The target is small ribosomal subunit protein uS9 from Candida albicans: MSTQSVQTFGKKKTATAVAHVKAGKGLIKINGSPITLVQPEILRFKVYEPLTLVGLDKFQGIDIRVKVTGGGHVSQVYAIRQAIAKGLVAYHQKYVDEASKNELKKIFASYDKTLLVADSRRMEPKKFGGRGARARFQKSYR

The starting design is a 66-residue minibinder: ESEEEMKRRMIVFARRYLEFLQKGDGNPVVVEEAKTMLRENLRYLGDNPKGLEIAAEFEEWLRENQ

Co-folded model of the target and the binder:
């Protein structure tokens, strides 16, 4: 296997995106379609973010293919952009060098931390302080 | 608001796409993607003065680089 490739994941709510980043010539596809067909149109700009922040010159030697499922249009956009951002970082980590990877992480984090880190504010329900936990305590301790 | 902020970011990105094209060392695949991304940003910006300025520069580049 001489293929230089990585696979990464992005998630937003129930949307899940898988990015396959490999050596190539700069081709970008989302679910088999060009990135310019992503809906909704007003949010398409956000899918472009990781590519533009890296610089199109640095992406000329790689291909990106994303498969996205679940969630709605908005959630899918955020899942896709996260998957791509993670993929670029992972690709540089594995096949370029540590300095370039660290530079990308800085650029992405300073622009929008959700490019690399899921927004977990709604993914952290009050499990300990929820009704289930209180009901168990009342039953167990008394 | 958030639409205004998005437009500001789109202007920055449109400039970056144009700068990439003007640099002249892009391969055909990425050049076409950059042209498409730039065109989409300019379409969204519409009559925005900074967008129109970039559009004029892009049209000049197109004439020179067919």
């Amino acid at each position: 296997m001489s293929t230089q490739s990585v696979q990464t994941f992005g998630k937003k709510k129930t949307a899940t995106a898988v990015a396959h980043v490999k050596a190539g010539k700069g081709l970008i596809k989302i679910n088999g379609s060009p990135i310019t067909l992503v809906q909704p149109e007003i949010l398409r700009f956000k899918v472009y973010e990781p590519l533009t922040l890296v610089g199109l010159d640095k992406f000329q030697g790689i291909d990106i293919r994303v498969k996205v499922t679940g969630g709605g249009h908005v959630s899918q956009v955020y899942a896709i952009r996260q998957a791509i951002a993670k993929g670029l970082v992972a690709y540089h980590q594995k096949y370029v060098d540590e300095a370039s990877k660290n530079e990308l992480k800085k650029i992405f984090a300073s622009y929008d931390k959700t490019l690399l880190v899921a927004d977990s504010r709604r993914m952290e329900p009050k499990k300990f302080g929820g009704r289930g936990a209180r009901a168990r305590f009342q039953k167990s301790y008394r | 608001e958030s639409e205004e902020e998005m437009k500001r970011r789109m202007i920055v990105f449109a400039r970056r796409y144009l700068e990439f094209l003007q640099k002249g060392d892009g391969n055909p695949v990425v050049v076409e993607e950059a042209k498409t991304m730039l065109r989409e940003n300019l379409r969204y910006l519409g009559d925005n003065p900074k967008g129109l300025e970039i559009a004029a520069e892009f049209e000049e580049w197109l004439r020179e680089n067919q």

The site centres on a helical stretch of the target that offers Phe45, Tyr48, Thr52 and Leu56, with charged Glu41 and Arg44 at one end and Gln60 and the Lys25–Leu27 loop at the other. The binder covers it with helices 1 and 2 and their connecting loop. Every structure and every verdict on binding here comes from computation, not measurement. Each mutant is compared with the reference, the best design so far.

The first mutant, Phe13→Met/Val30→Thr/Glu33→Leu/Asn48→Asp, is predicted to be helpful. In helix 1, Met13 keeps the phenylalanine's contacts with target Glu49 and Thr52, trading the rest for Tyr48. In helix 2, Thr30 has valine's shape but adds a hydroxyl that hydrogen-bonds to target Gln60. Leu33 gives up a bond to the backbone of target Ile28, and loop residue Asp48 makes no lasting contact. No single edit can take the credit, and all four enter the reference.

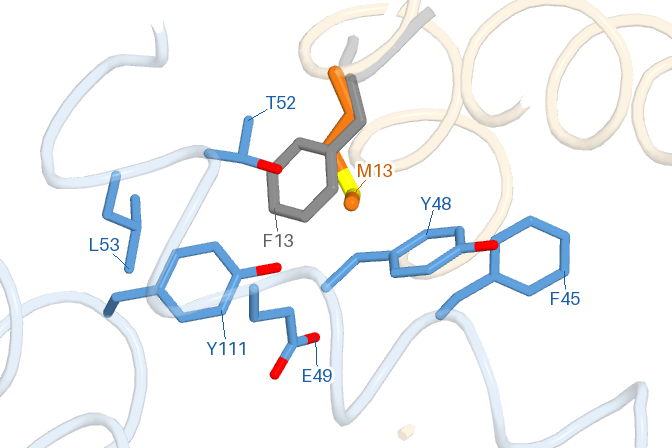
Phe13→Met, with the old side chain in gray, the new in orange, and target Phe45, Tyr48, Glu49, Thr52, Leu53 and Tyr111 in blue. Each close-up shows one of several predicted models, with close polar atoms joined by dashes; the text follows the consensus of the predictions, so the two can differ.

Glu1→Tyr/Asn27→Ser/Thr36→His/Glu40→Tyr is predicted to be very harmful. Glu40, in helix 2, had formed a salt bridge with target Arg44 and a hydrogen bond with Tyr48. Tyrosine touches more of the target and bonds to its backbone, but cannot replace the charge. Tyr1 likewise forfeits a salt bridge to target Lys46, Ser27 loses the asparagine's side-chain bonds, and His36 still meets target Thr36. The lost polar pairings are a plausible cause, and the reference stands.

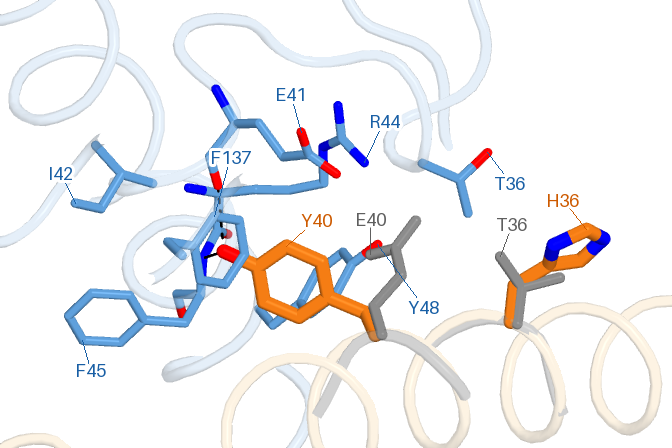
Glu40→Tyr and Thr36→His near target Thr36, Glu41, Arg44, Phe45 and Tyr48, with the old binder laid onto the new pose.

For Val29→Glu/Lys50→Glu, the prediction is neutral. Val29, in helix 2, rested against target Gly26, whereas glutamate only grazes that loop and forms no salt bridge with target Lys25. Position 50, in helix 3, stays out of the interface. Thr30 loses its hydrogen bond to target Gln60 at no evident cost. Neither edit is kept.

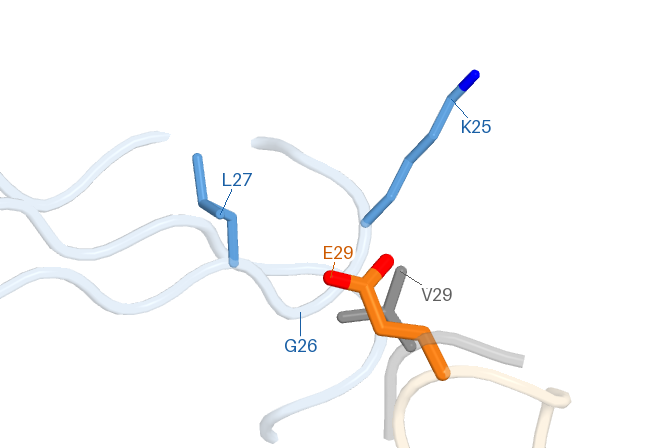
Val29→Glu beside target Lys25, Gly26 and Leu27.

Met13→Phe/Asn27→Leu/Thr36→Ser/Asn41→Asp is predicted to be harmless, though no improvement. Phe13, like methionine, lies against target Glu49 and Thr52, suggesting that either hydrophobic side chain serves. Leu27 loses the side-chain hydrogen bonds but keeps its main-chain bond to target Gln60. Ser36 makes less contact, and Asp41 lets go of target Phe45. The reference is unchanged.

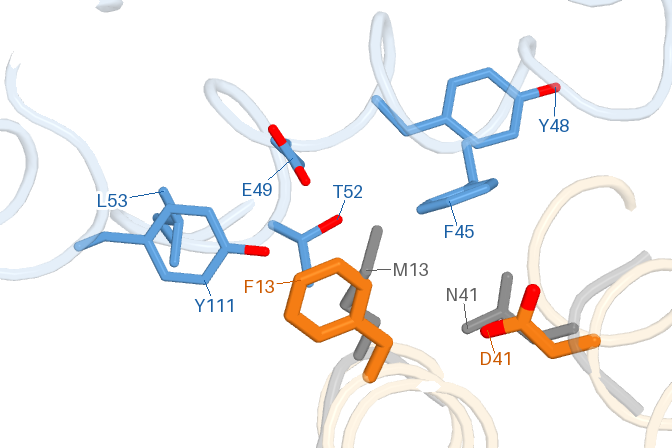
Met13→Phe and Asn41→Asp with target Phe45, Tyr48, Glu49, Thr52 and Leu53.

The pair Ile11→Val/Asn41→His is predicted to be helpful. Asn41, in helix 2, touched only target Phe45, while histidine reaches both Phe45 and Tyr48, a flat ring meeting aromatic neighbours. Position 11 has no stable contact before or after, so His41 is the likelier contributor, although the edits are not separated. Both are carried forward.

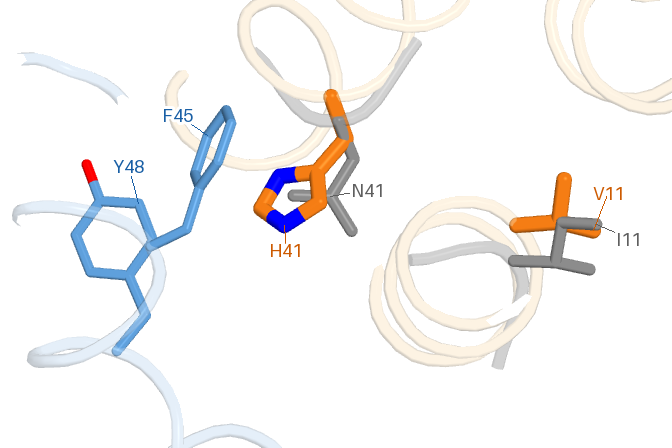
Asn41→His and Ile11→Val with target Phe45 and Tyr48.

With Met10→Val/Glu40→Asn, the predicted effect is strongly harmful. The shorter Val10, in helix 1, no longer reaches target Phe45. Asn40 keeps the hydrogen bond to target Tyr48, but its neutral amide loses the salt bridge and packing with Arg44. Bonding to the tyrosine is apparently not enough to offset these losses, and the mutant is discarded.

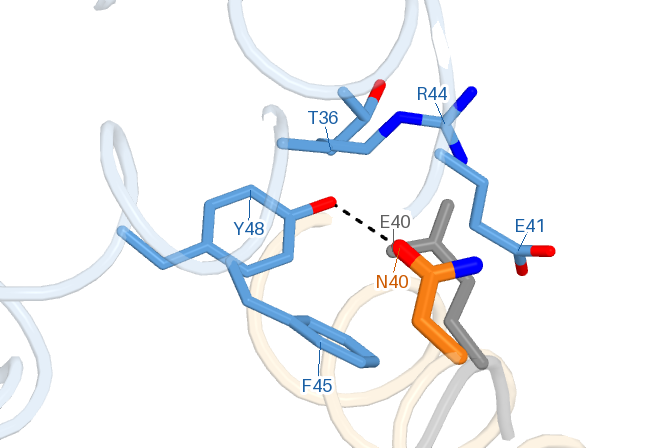
Glu40→Asn among target Glu41, Arg44, Phe45 and Tyr48.

Asp25→Asn/Val29→Met is predicted to be harmful. Loop residue 25 retains its main-chain bond to target Gln60, but Met29 only skims the target's Lys25–Leu27 loop, where valine sat closely. Binder Asn27 and Thr30 also lose hydrogen bonds to Gln60. A looser fit at this end of the site may be responsible, and neither edit is adopted.

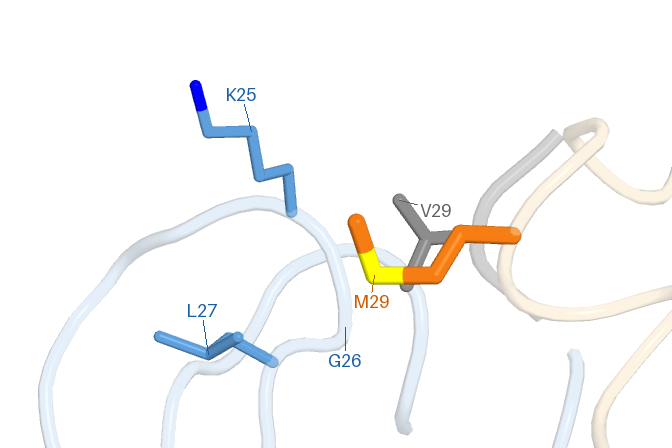
Val29→Met beside target Lys25, Gly26 and Leu27.

The prediction for Met10→Tyr/Glu40→Trp is severe harm. Tyr10 preserves the contact with target Phe45. Trp40 spreads over target Glu41, Arg44, Phe45 and Tyr48 and bonds to Glu41, but the salt bridge is gone, and neighbouring binder residues His41 and Tyr44 lose contacts. Bulk appears to be a poor substitute for a carboxylate here, and the reference stays.

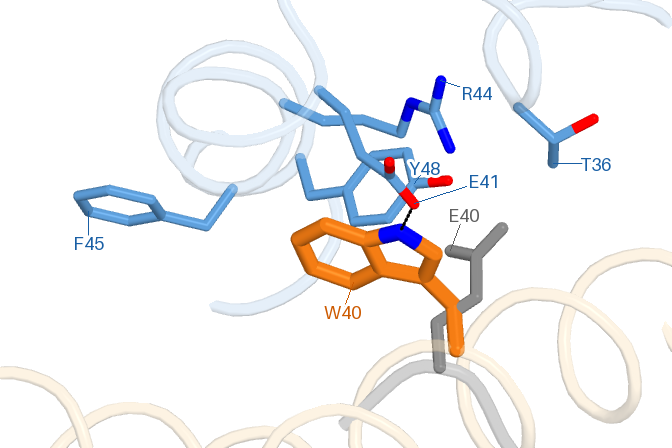
Glu40→Trp among target Glu41, Arg44, Phe45 and Tyr48.

Asp25→Met/Thr30→Ser is predicted to be very harmful. Both positions lose their hydrogen bonds to target Gln60, although Ser30 still touches it. The same bonds vanished harmlessly in Val29→Glu/Lys50→Glu, so the contacts do not explain so large a drop. Threonine's methyl group may matter, or methionine may suit the loop poorly. The edits are dropped.

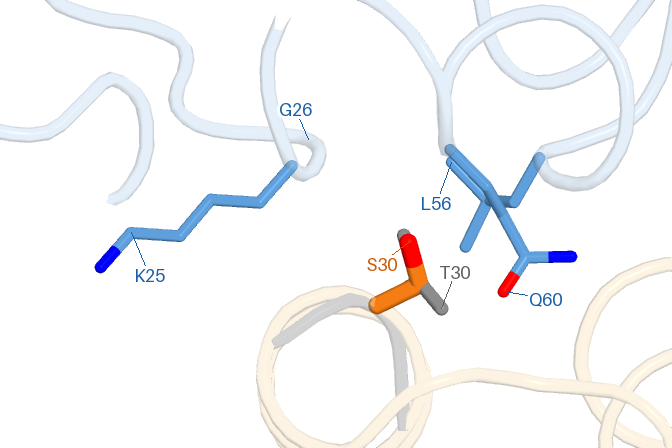
Thr30→Ser with target Lys25, Gly26, Leu56 and Gln60.

Val11→Ile/Thr30→Val/Leu33→Glu/His41→Asn restores four starting residues and is predicted to be strongly harmful. Val30 makes close contacts but has no hydroxyl for target Gln60. Asn41 loses target Tyr48 and scarcely reaches Phe45, and a new hydrogen bond from Glu33 to Tyr48 does not compensate. The result supports the reference's residues as a group, and they remain.

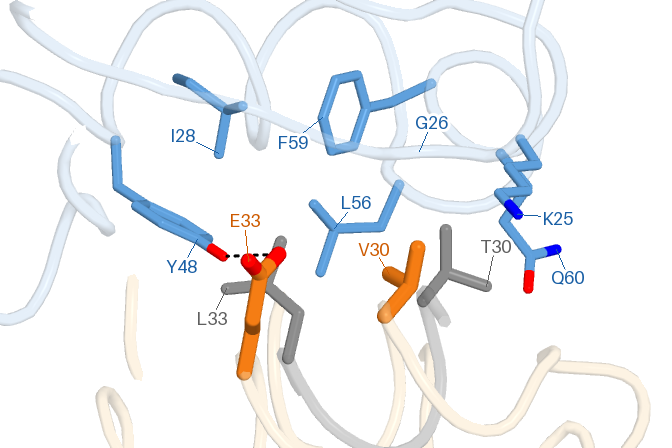
Thr30→Val and Leu33→Glu with target Gly26, Ile28, Tyr48, Phe59 and Gln60.

Met10→Ala/Tyr17→Leu comes out as harmless in the prediction. Ala10 gives up target Phe45, while Leu17, in helix 1, stays against target Thr52 without the tyrosine's hydrogen bond. Either both interactions are dispensable, or a gain at one position hides a loss at the other. The reference is retained.

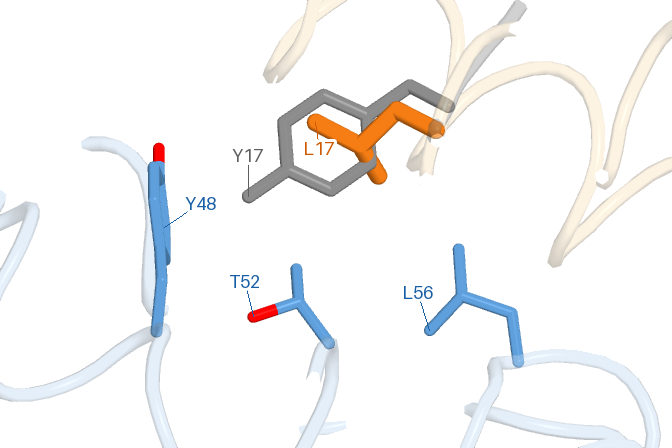
Tyr17→Leu near target Tyr48, Thr52 and Leu56.

Met10→Val/Tyr17→Leu/Asp25→Pro/Arg43→Ser is predicted to make little difference. Leu17 touches target Thr52 and Leu56, while the other three positions disengage, with Ser43 losing a salt bridge to target Glu41. A new bridge from binder Lys23 to target Asp57 may compensate. Val10 is tolerated here, which points to Asn40 as the main fault in Met10→Val/Glu40→Asn. None of these edits is carried forward.

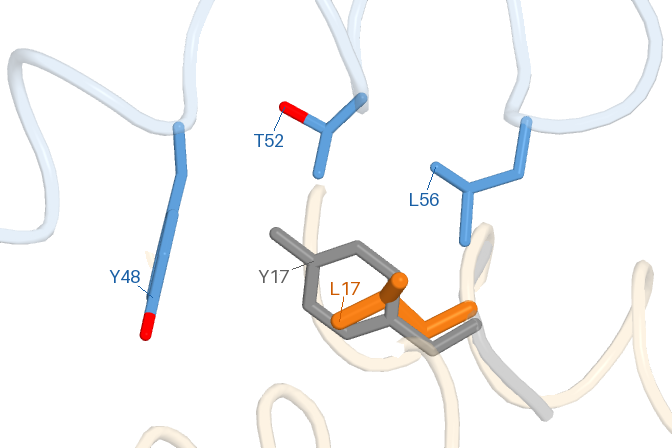
Tyr17→Leu in this mutant, with target Tyr48, Thr52 and Leu56.

Together, Tyr17→Leu/Val29→Glu are predicted to be helpful. Leu17 exchanges the hydrogen bond to target Thr52 for nonpolar contact with Leu56, and Glu29 lies against target Leu27. Binder Met13, Thr30 and Met37 also gain contacts with target Leu53, Leu56 and Leu51, respectively, suggesting a closer hydrophobic fit. Each edit appeared earlier in neutral mutants, so the benefit seems to depend on context. Both join the reference.

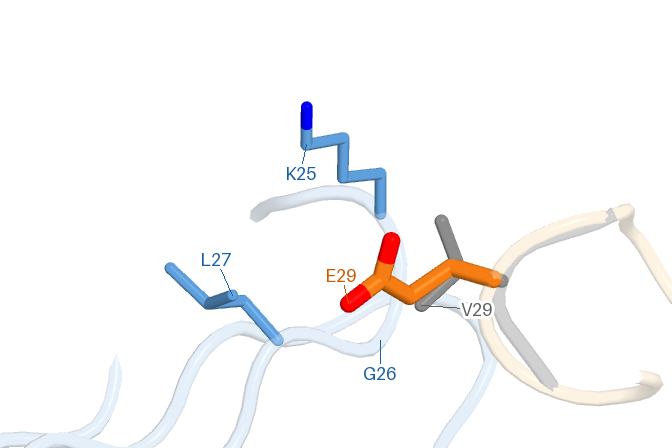
Val29→Glu in this mutant, with target Lys25, Gly26 and Leu27.

Asp25→Asn/Glu29→Met/Thr30→Val/Leu33→Gln is predicted to be harmful. The edited positions offer little explanation: Met29 touches more of the target loop, Val30 keeps threonine's partners, and Asn25 and Gln33 remain peripheral. Elsewhere, binder Arg16 and Asn27 lose hydrogen bonds to the backbone of target Thr52 and Gln60, respectively, so the cost may be indirect. The mutant is set aside.

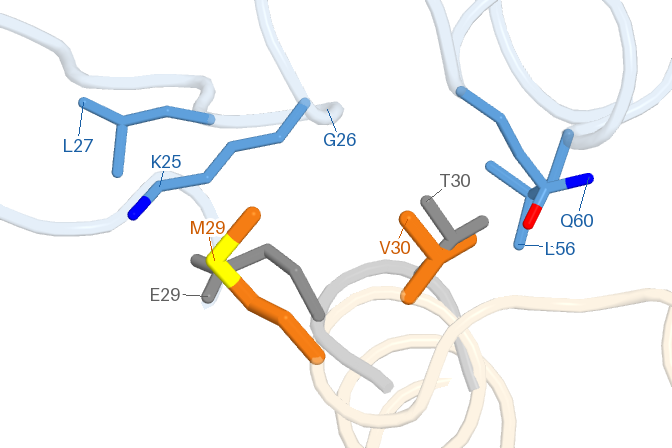
Thr30→Val and Glu29→Met with target Lys25, Gly26, Leu27, Leu56 and Gln60.

For Leu33→Phe/Glu40→Trp/His41→Ile/Tyr44→Phe, the predicted harm is large. Phe33 gains contact with target Leu27 and Ile28, but Trp40 again removes the salt bridge to Arg44 and the hydrogen bond to Tyr48. Ile41 and Phe44 both lose target Phe45. A more hydrophobic helix 2 apparently cannot replace these specific pairings, and the edits are rejected.

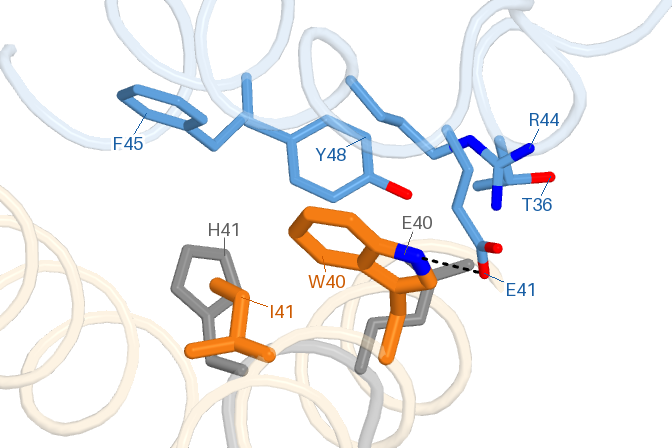
Glu40→Trp and His41→Ile among target Glu41, Arg44, Phe45 and Tyr48.

The best design overall carries Ile11→Val/Phe13→Met/Tyr17→Leu/Val29→Glu/Val30→Thr/Glu33→Leu/Asn41→His/Asn48→Asp and is predicted to bind far better than the start. Its sequence is: ESEEEMKRRMVVMARRLLEFLQKGDGNPETVELAKTMLREHLRYLGDDPKGLEIAAEFEEWLRENQ

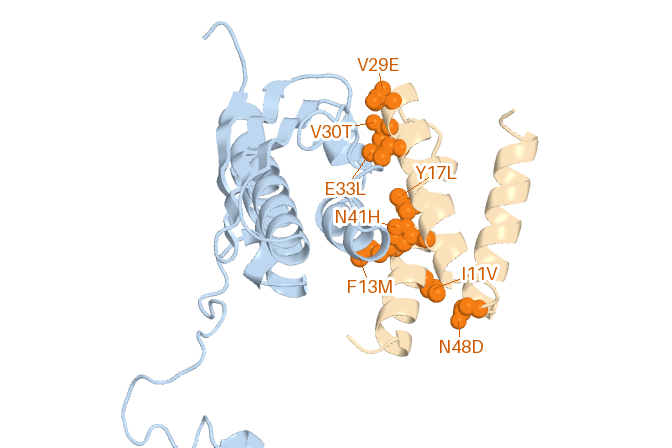
The final complex, with the target in pale blue, the binder in pale orange, and side chains that differ from the start as orange spheres.

Against this target, the predictions most consistently favor glutamate at binder position 40, paired with target Arg44 and Tyr48. Every mutant with tyrosine, tryptophan or asparagine there fares much worse, although each carries other edits. Beside it, they favor rings, His41 and Tyr44, against the patch around target Phe45. Along helix 1, they favor hydrophobic Met13, Leu17 and Phe20 over target Thr52, Leu53 and Leu56, with Arg16 bonding to the target backbone. Near target Gln60, the preferred designs have threonine at position 30, even when its hydrogen bond is absent.

Binder positions 10, 27, 36 and 43 tolerate change in some combinations. The changes to avoid, on these predictions, are removing the charge at 40, combining Asn25 with Met29 or Met25 with Ser30, and adding bulk at the expense of a well-placed polar interaction.